Shaping a minibinder for an 8-oxo-dGTP diphosphatase

The starting design is a 65-residue minibinder that lays two helices across the strands of its target, an 8-oxo-dGTP diphosphatase from Alteromonadales. All structures and outcomes here are computed, and none has been tested at the bench.

Target: MTVKIIHVAVGVVINEMGQVLIAKRAHNQHQGGLWEFPGGKVEPGEPVFDALVREFAEEVDLRILNAVPLQQIKHDYGDKHVFLDVWLSRQPSASSNSLCVAYEGKARGKENQKIAWVNINDLDNYAFPEANGEIIERIKKLDI

Starting design: MLEEMIKRVEEEIKETLREIQEIKEKLHRDGDLSDEDFERSQELVRRAFALVELRDFLVEQLAKQ

In silico complex, binder last:
Amino acid sequence: MTVKIIHVAVGVVINEMGQVLIAKRAHNQHQGGLWEFPGGKVEPGEPVFDALVREFAEEVDLRILNAVPLQQIKHDYGDKHVFLDVWLSRQPSASSNSLCVAYEGKARGKENQKIAWVNINDLDNYAFPEANGEIIERIKKLDI
Amino acid sequence: MLEEMIKRVEEEIKETLREIQEIKEKLHRDGDLSDEDFERSQELVRRAFALVELRDFLVEQLAKQ
């Protein structure tokens, strides 16, 4: 039996208020369902940034313009391994003189998912898959 | 000069991102990634992030002149 690694792009998007975008897919909206950071599988020959842009446009109606690599996580699910390729797209704070726009648009669930903008301090109030725990800890280390 | 420092940092960012991309291409080609390549990739990601923070700081200082 051959175990393959699945390469997944994950986007951590932070608005001008320092809030993080999270989503809950329709099939996870039952009791006990989990939240996630938007993203999806990186296709063969596709740069990771392009996958991020495509997935955010398709899922939450945001156009990612700039992002930086943030973290990489390898997670073993037994019959498959997942490589989480986490990128950060962060708007300048309201107090910044910067006009550099990291993303455009108003987030909405284009596939009936719930979305929320969450203060970093409140992320522990939401249930996430175990693999995302490292992402949350990394987010808490960002200087705002 | 701040402009020259920014250009050098941007060149280092580009090279770091190129190295990360090479490891990802190996992942896609081989369907797997060794622990050594994974750890190297994590190191490069941390380096890229720090360089971007440095670049942003220098750009902010230049704007204050």

On the binder's first helix, K24 forms a salt bridge with target D85, L27 rests on target I5, H7 and F83, and H28 hydrogen-bonds to target H7. On the second, F38, S41 and Q42 gather around target Q72, while F49 covers target V68, L70, L88 and L142. Each candidate modifies the incumbent, the best design so far, and is compared with it.

1. Would F38→W/Q42→E/V45→T/V59→E be predicted to bind more weakly than the starting design, or more strongly? More strongly, most likely. On the second helix, W38 keeps target K74 and F83 but leaves Q72 and I73, E42 gives up a hydrogen bond to the target's Q72 backbone, and T45 stays on target P69 and L70. E59 only grazes the target. Binder K24 gains target F83 and binder A48 gains target P69, though polar links to target K74 disappear. These mixed changes don't single out a cause. All four substitutions carry forward in the new incumbent.

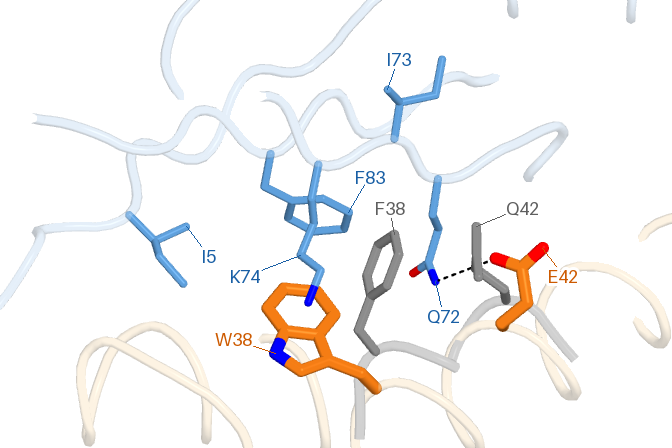
F38→W and Q42→E near target Q72, K74 and F83, with old side chains gray, new ones orange and target residues blue. Each close-up shows one of several predicted models, with close polar atoms joined by dashes; some don't hold up in repeat predictions, and the text doesn't count them.

2. Is L17→A/W38→A/E42→A/E53→R expected to enhance affinity or reduce it? To reduce it sharply, with no reliable placement on the target. L17 had rested on target P69 and W38 on target K74 and F83, while E42 and E53 were peripheral. Stripping large hydrophobic side chains from both helices is a plausible cause, though none is tested alone.

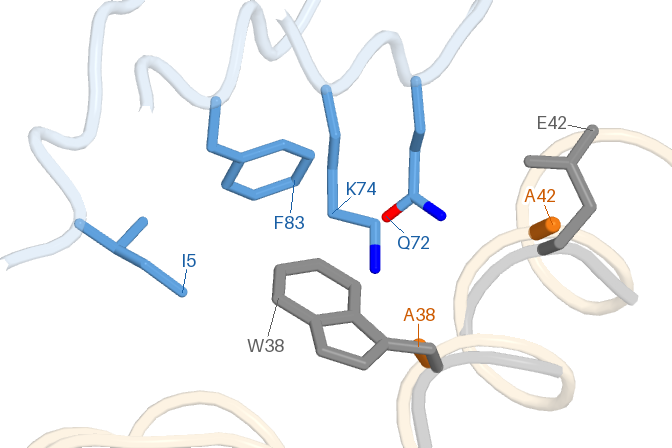
W38→A and E42→A, overlaid on the incumbent's pose near target Q72, K74 and F83.

3. Is predicted binding preserved, improved or reduced after T45→S? Preserved. Without threonine's methyl group, this second-helix residue leaves target L70 and merely brushes target P69 and Q72, while binder L17 picks up target W87. The methyl seems dispensable, but the incumbent keeps T45.

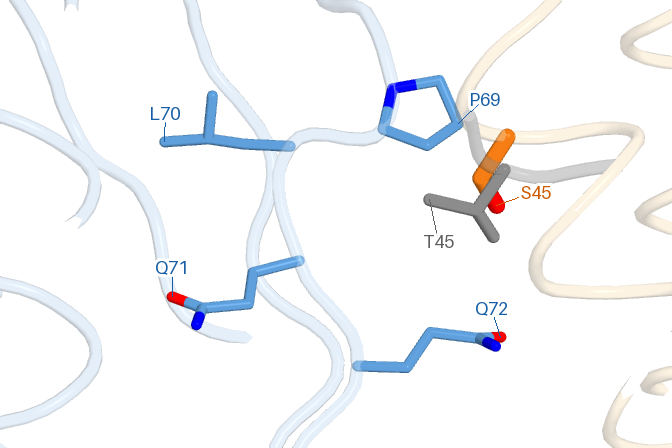
T45→S beside target P69, L70 and Q72.

4. Compared with the incumbent, does S41→A/F49→L/E53→D/E59→F improve modelled binding? No, it declines. A41 lacks the hydroxyl that bonded to target Q72, and L49 reaches only L70 of the target's hydrophobic patch. Farther along the second helix, D53 gains a salt bridge with target R90 and F59 meets target C100, but these gains apparently don't cover the losses.

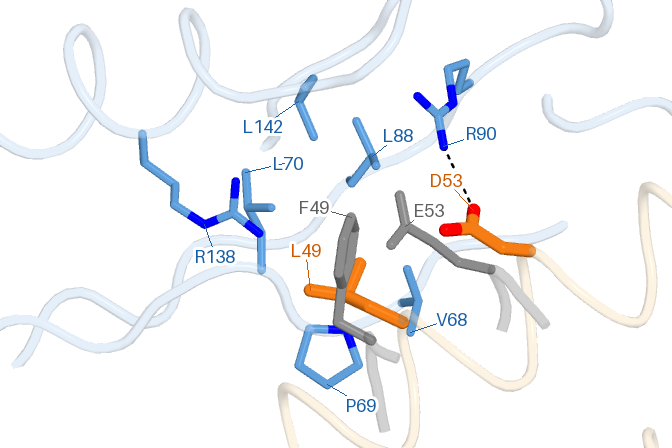
F49→L and E53→D near target L70, L88 and R90.

5. Does E3→R give the target a stronger predicted partner? No, an equivalent one. Position 3, near the start of the first helix, makes no lasting target contact with either side chain, which probably explains why reversing its charge matters so little. E3 stays.

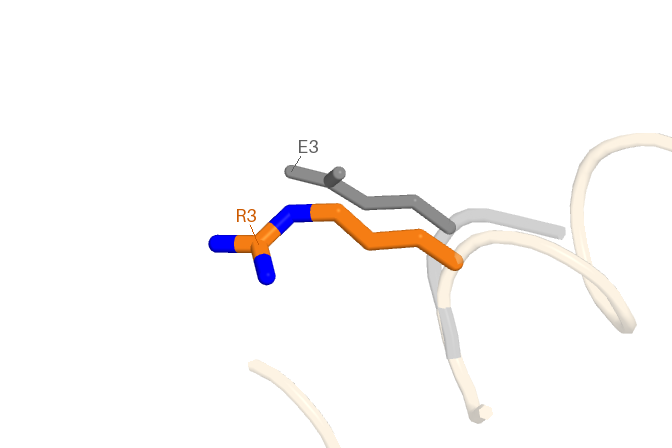
E3→R, with no target residue close enough to draw.

6. Would K24→M/K26→I/E39→A/F49→A hurt how this binder sticks? Yes, it's predicted to hurt. M24 still lies against target H7 and F83, but cannot make lysine's salt bridge to target D85 or its hydrogen bond to target Q72. A49 withdraws from the hydrophobic patch. Positions 26 and 39 stay clear of the target, so the changes at 24 and 49 are the likelier causes.

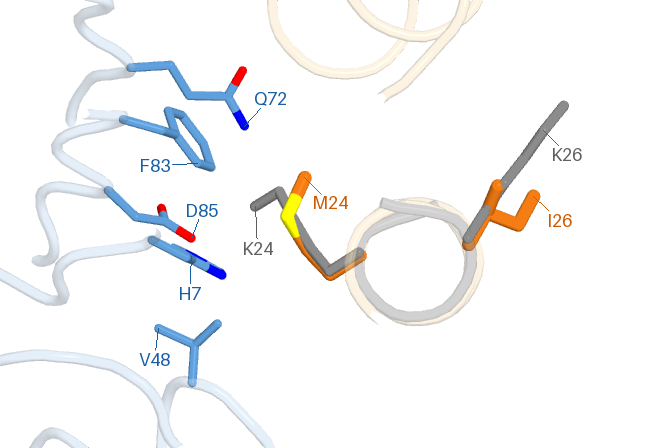
K24→M and K26→I, with target H7, Q72, F83 and D85.

7. Would L17→I/L27→E/E42→K/E59→N be predicted to bind more weakly or more strongly? Much more weakly. I17 keeps target P69, and positions 42 and 59 lose only glancing contacts. E27 still sits on target I5 and F83, but now puts a charge against nonpolar side chains, which may be costly. Its neighbor on the first helix, H28, also loses its packing against target H7 and V42.

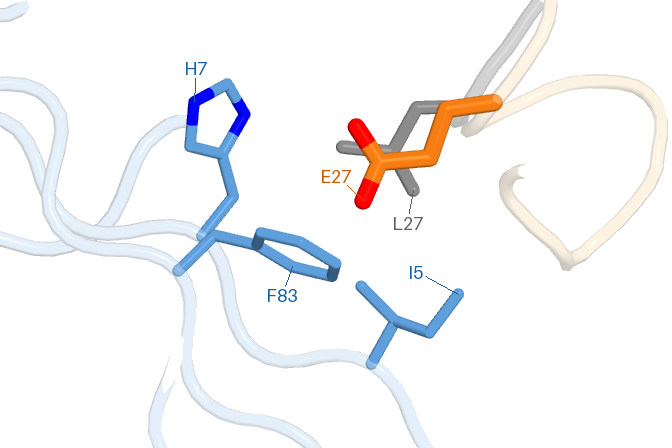
L27→E beside target I5, H7 and F83.

8. Is L17→I/Q21→E/W38→Y/F49→Y expected to enhance affinity or reduce it? A large reduction is expected. Yet I17 holds target P69, E21 adds a hydrogen bond to the target's V48 backbone, and Y38 adds hydrogen bonding with target Q72. Y49 loses target V68 and brings a hydroxyl to a greasy patch, a possible penalty, but the contacts don't explain so large a drop.

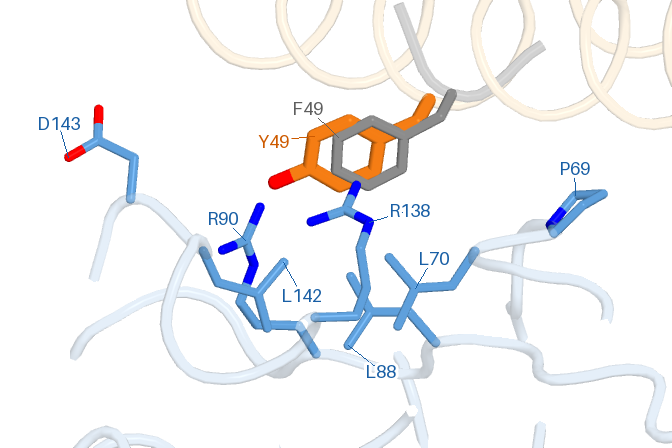
F49→Y among target L70, L88 and L142.

9. Is predicted binding preserved, improved or reduced after H28→E? Greatly reduced. At the end of the first helix, histidine both hydrogen-bonds to target H7 and packs against target H7 and V42. Glutamate trades all that for a hydrogen bond to the target's G45 backbone. The site appears to favor a ring that combines packing with polar contact.

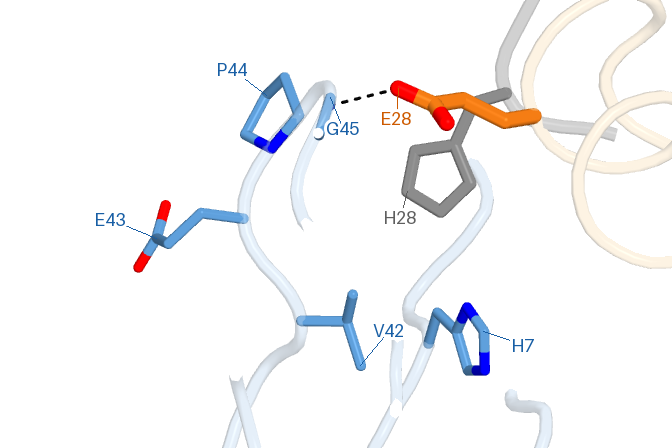
H28→E near target H7, V42 and G45.

10. Against the incumbent, does F49→A alone improve modelled binding? No, it falls steeply. The phenyl ring had spanned target V68, L70, L88 and L142, whereas alanine just skims target P69 and R138. Binder T45 gains a hydrogen bond to target Q72, but that seems poor compensation for uncovering the patch. Why the drop exceeds that of candidate 6, which includes this substitution, is unclear.

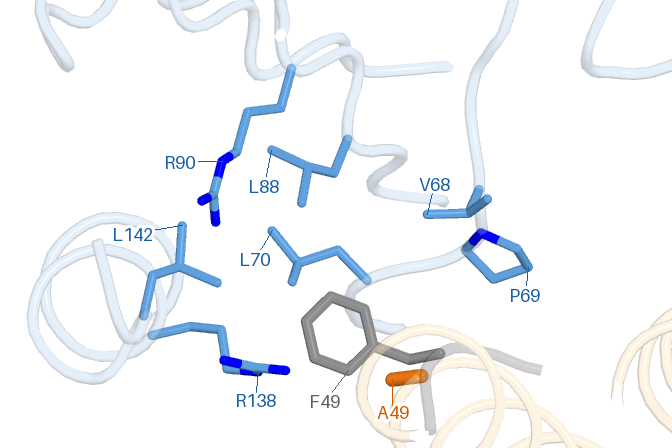
F49→A facing target V68, L70, L88 and L142.

11. Does F49→M offer the target a stronger predicted partner? No, a comparable one. Methionine misses target L142 but still covers target V68, L70 and L88. This suggests that nonpolar reach matters more here than an aromatic ring. The incumbent retains F49.

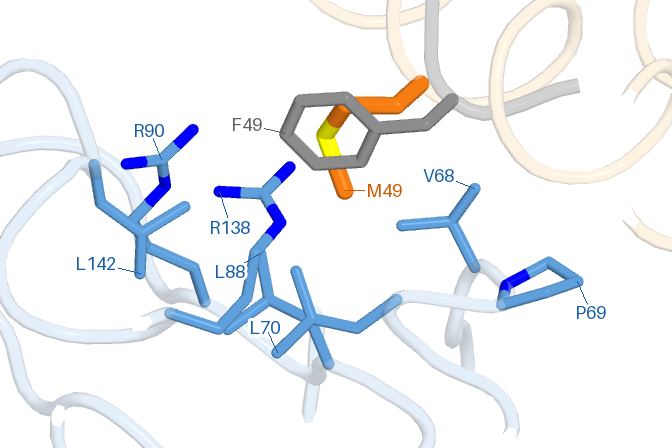
F49→M with target V68, L70, L88 and L142.

12. Would S41→P hurt the binder's grip? Yes, that is the prediction. The hydrogen bond to target Q72 goes, and the binder adopts a different pose, with P41 against target V68 and P69. Proline has no backbone NH and tends to bend helices, so the damage may go beyond the missing hydroxyl.

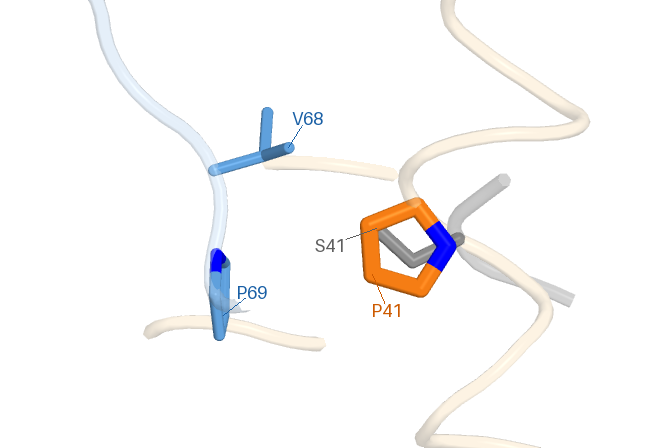
S41→P near target V68 and P69, with the old binder overlaid on the new pose.

13. Would I20→V/Q21→F/A48→G/V52→L be predicted to bind more weakly or more strongly? Far more weakly, and no convincing pose emerges. In the incumbent, I20 grazes target P69, Q21 lies on target P47, and A48 and V52 meet target P69 and V68. Glycine may loosen the second helix, or the larger residues may crowd the interface, but these effects can't be separated.

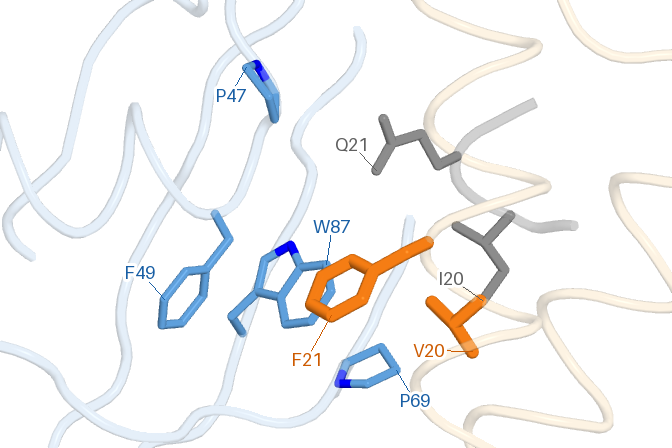
Q21→F and I20→V near target P47, P69 and W87.

14. Is A48→Y expected to enhance affinity or reduce it? To reduce it heavily, leaving the binder's position uncertain. Alanine's small methyl group had fitted directly against target P69. A tyrosine ring probably has no room there and keeps the second helix from seating.

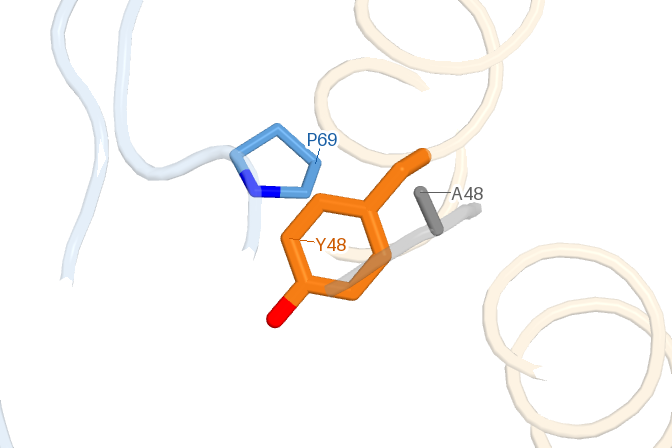
A48→Y beside target P69.

15. Is predicted binding preserved, improved or reduced after K24→A/A48→Y/F49→Y/V52→T? Severely reduced, again without a dependable pose. A24 cannot form a salt bridge to target D85, and Y49 and T52 bring hydroxyls to positions that had covered target V68. A48→Y does comparable harm by itself, so this says little about the other three.

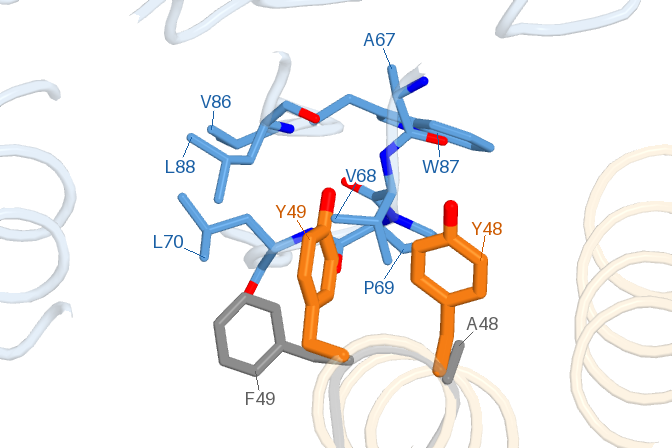
F49→Y and A48→Y, overlaid on the incumbent's pose near target V68, P69, L70 and L88.

16. Compared with the incumbent, does I20→R improve modelled binding? Yes, it does. Isoleucine hardly reached target P69 from the first helix. Arginine packs against it and forms a salt bridge with target D85, alongside binder K24. Its long chain and charged tip seem well matched to a proline with an acid nearby. Binder Q21 and W38 also gain hydrogen bonds, to target V48 and Q72 respectively, although binder A48 loses its packing on target P69. R20 carries forward in the new incumbent.

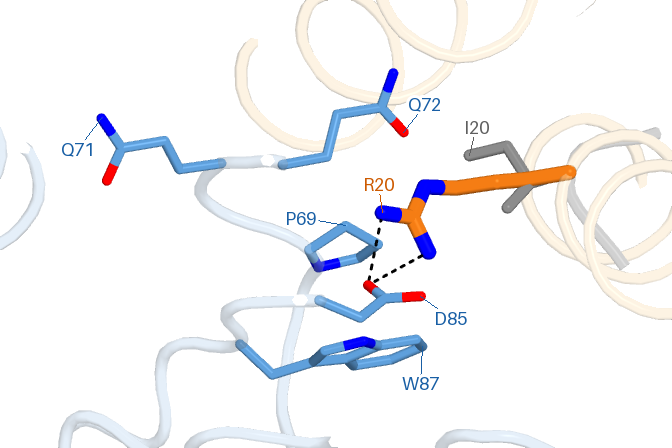
I20→R with target P69, Q72 and D85.

17. With R20 in place, does F49→A give the target a stronger predicted partner? No, a weaker one. Here phenylalanine packs against target L70 and L142, while alanine makes only glancing contact with target V68 and P69. The added salt bridge apparently doesn't replace hydrophobic cover, and F49 stays.

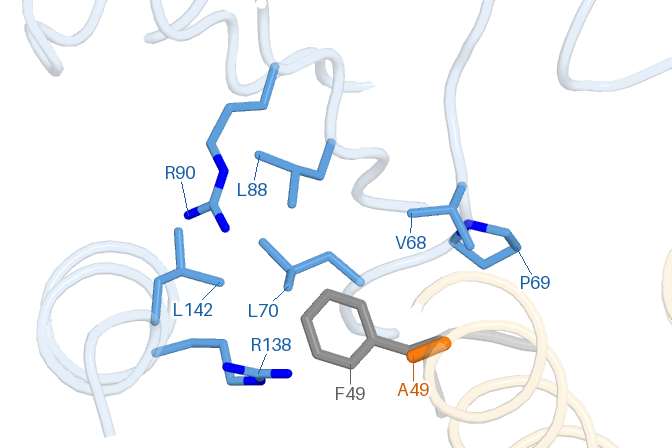
F49→A near target V68, P69, L70 and L142.

The best design overall is candidate 16, which carries I20→R/F38→W/Q42→E/V45→T/V59→E. It has a confidently modelled interface and is predicted to bind far better than the starting design.

Final design: MLEEMIKRVEEEIKETLRERQEIKEKLHRDGDLSDEDWERSEELTRRAFALVELRDFLEEQLAKQ

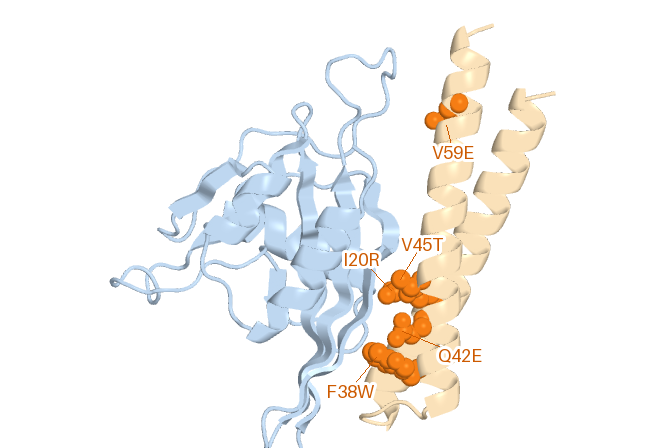
The final complex, with the target pale blue, the binder pale orange and side chains that differ from the start as orange spheres.

So what does this target want? On the binder's first helix, the predictions favor arginine at 20 and histidine at 28, facing target D85 and H7 respectively. Candidates with several substitutions also point, less directly, to lysine at 24 and a nonpolar residue at 27, over target I5 and F83.

On the second helix, they favor a large nonpolar side chain at 49, over the patch around target L70: phenylalanine, or methionine, which did as well before R20 arrived. Position 48 seems to need a small residue. The best design also uses tryptophan at 38, against target K74 and F83, and serine at 41, bonded to target Q72, while 45 accepts threonine or serine.

The predictions argue against glutamate at 28, proline at 41, tyrosine at 48 and alanine at 49, and probably against a charge at 27. They also suggest that a new polar contact is seldom worth sacrificing established packing.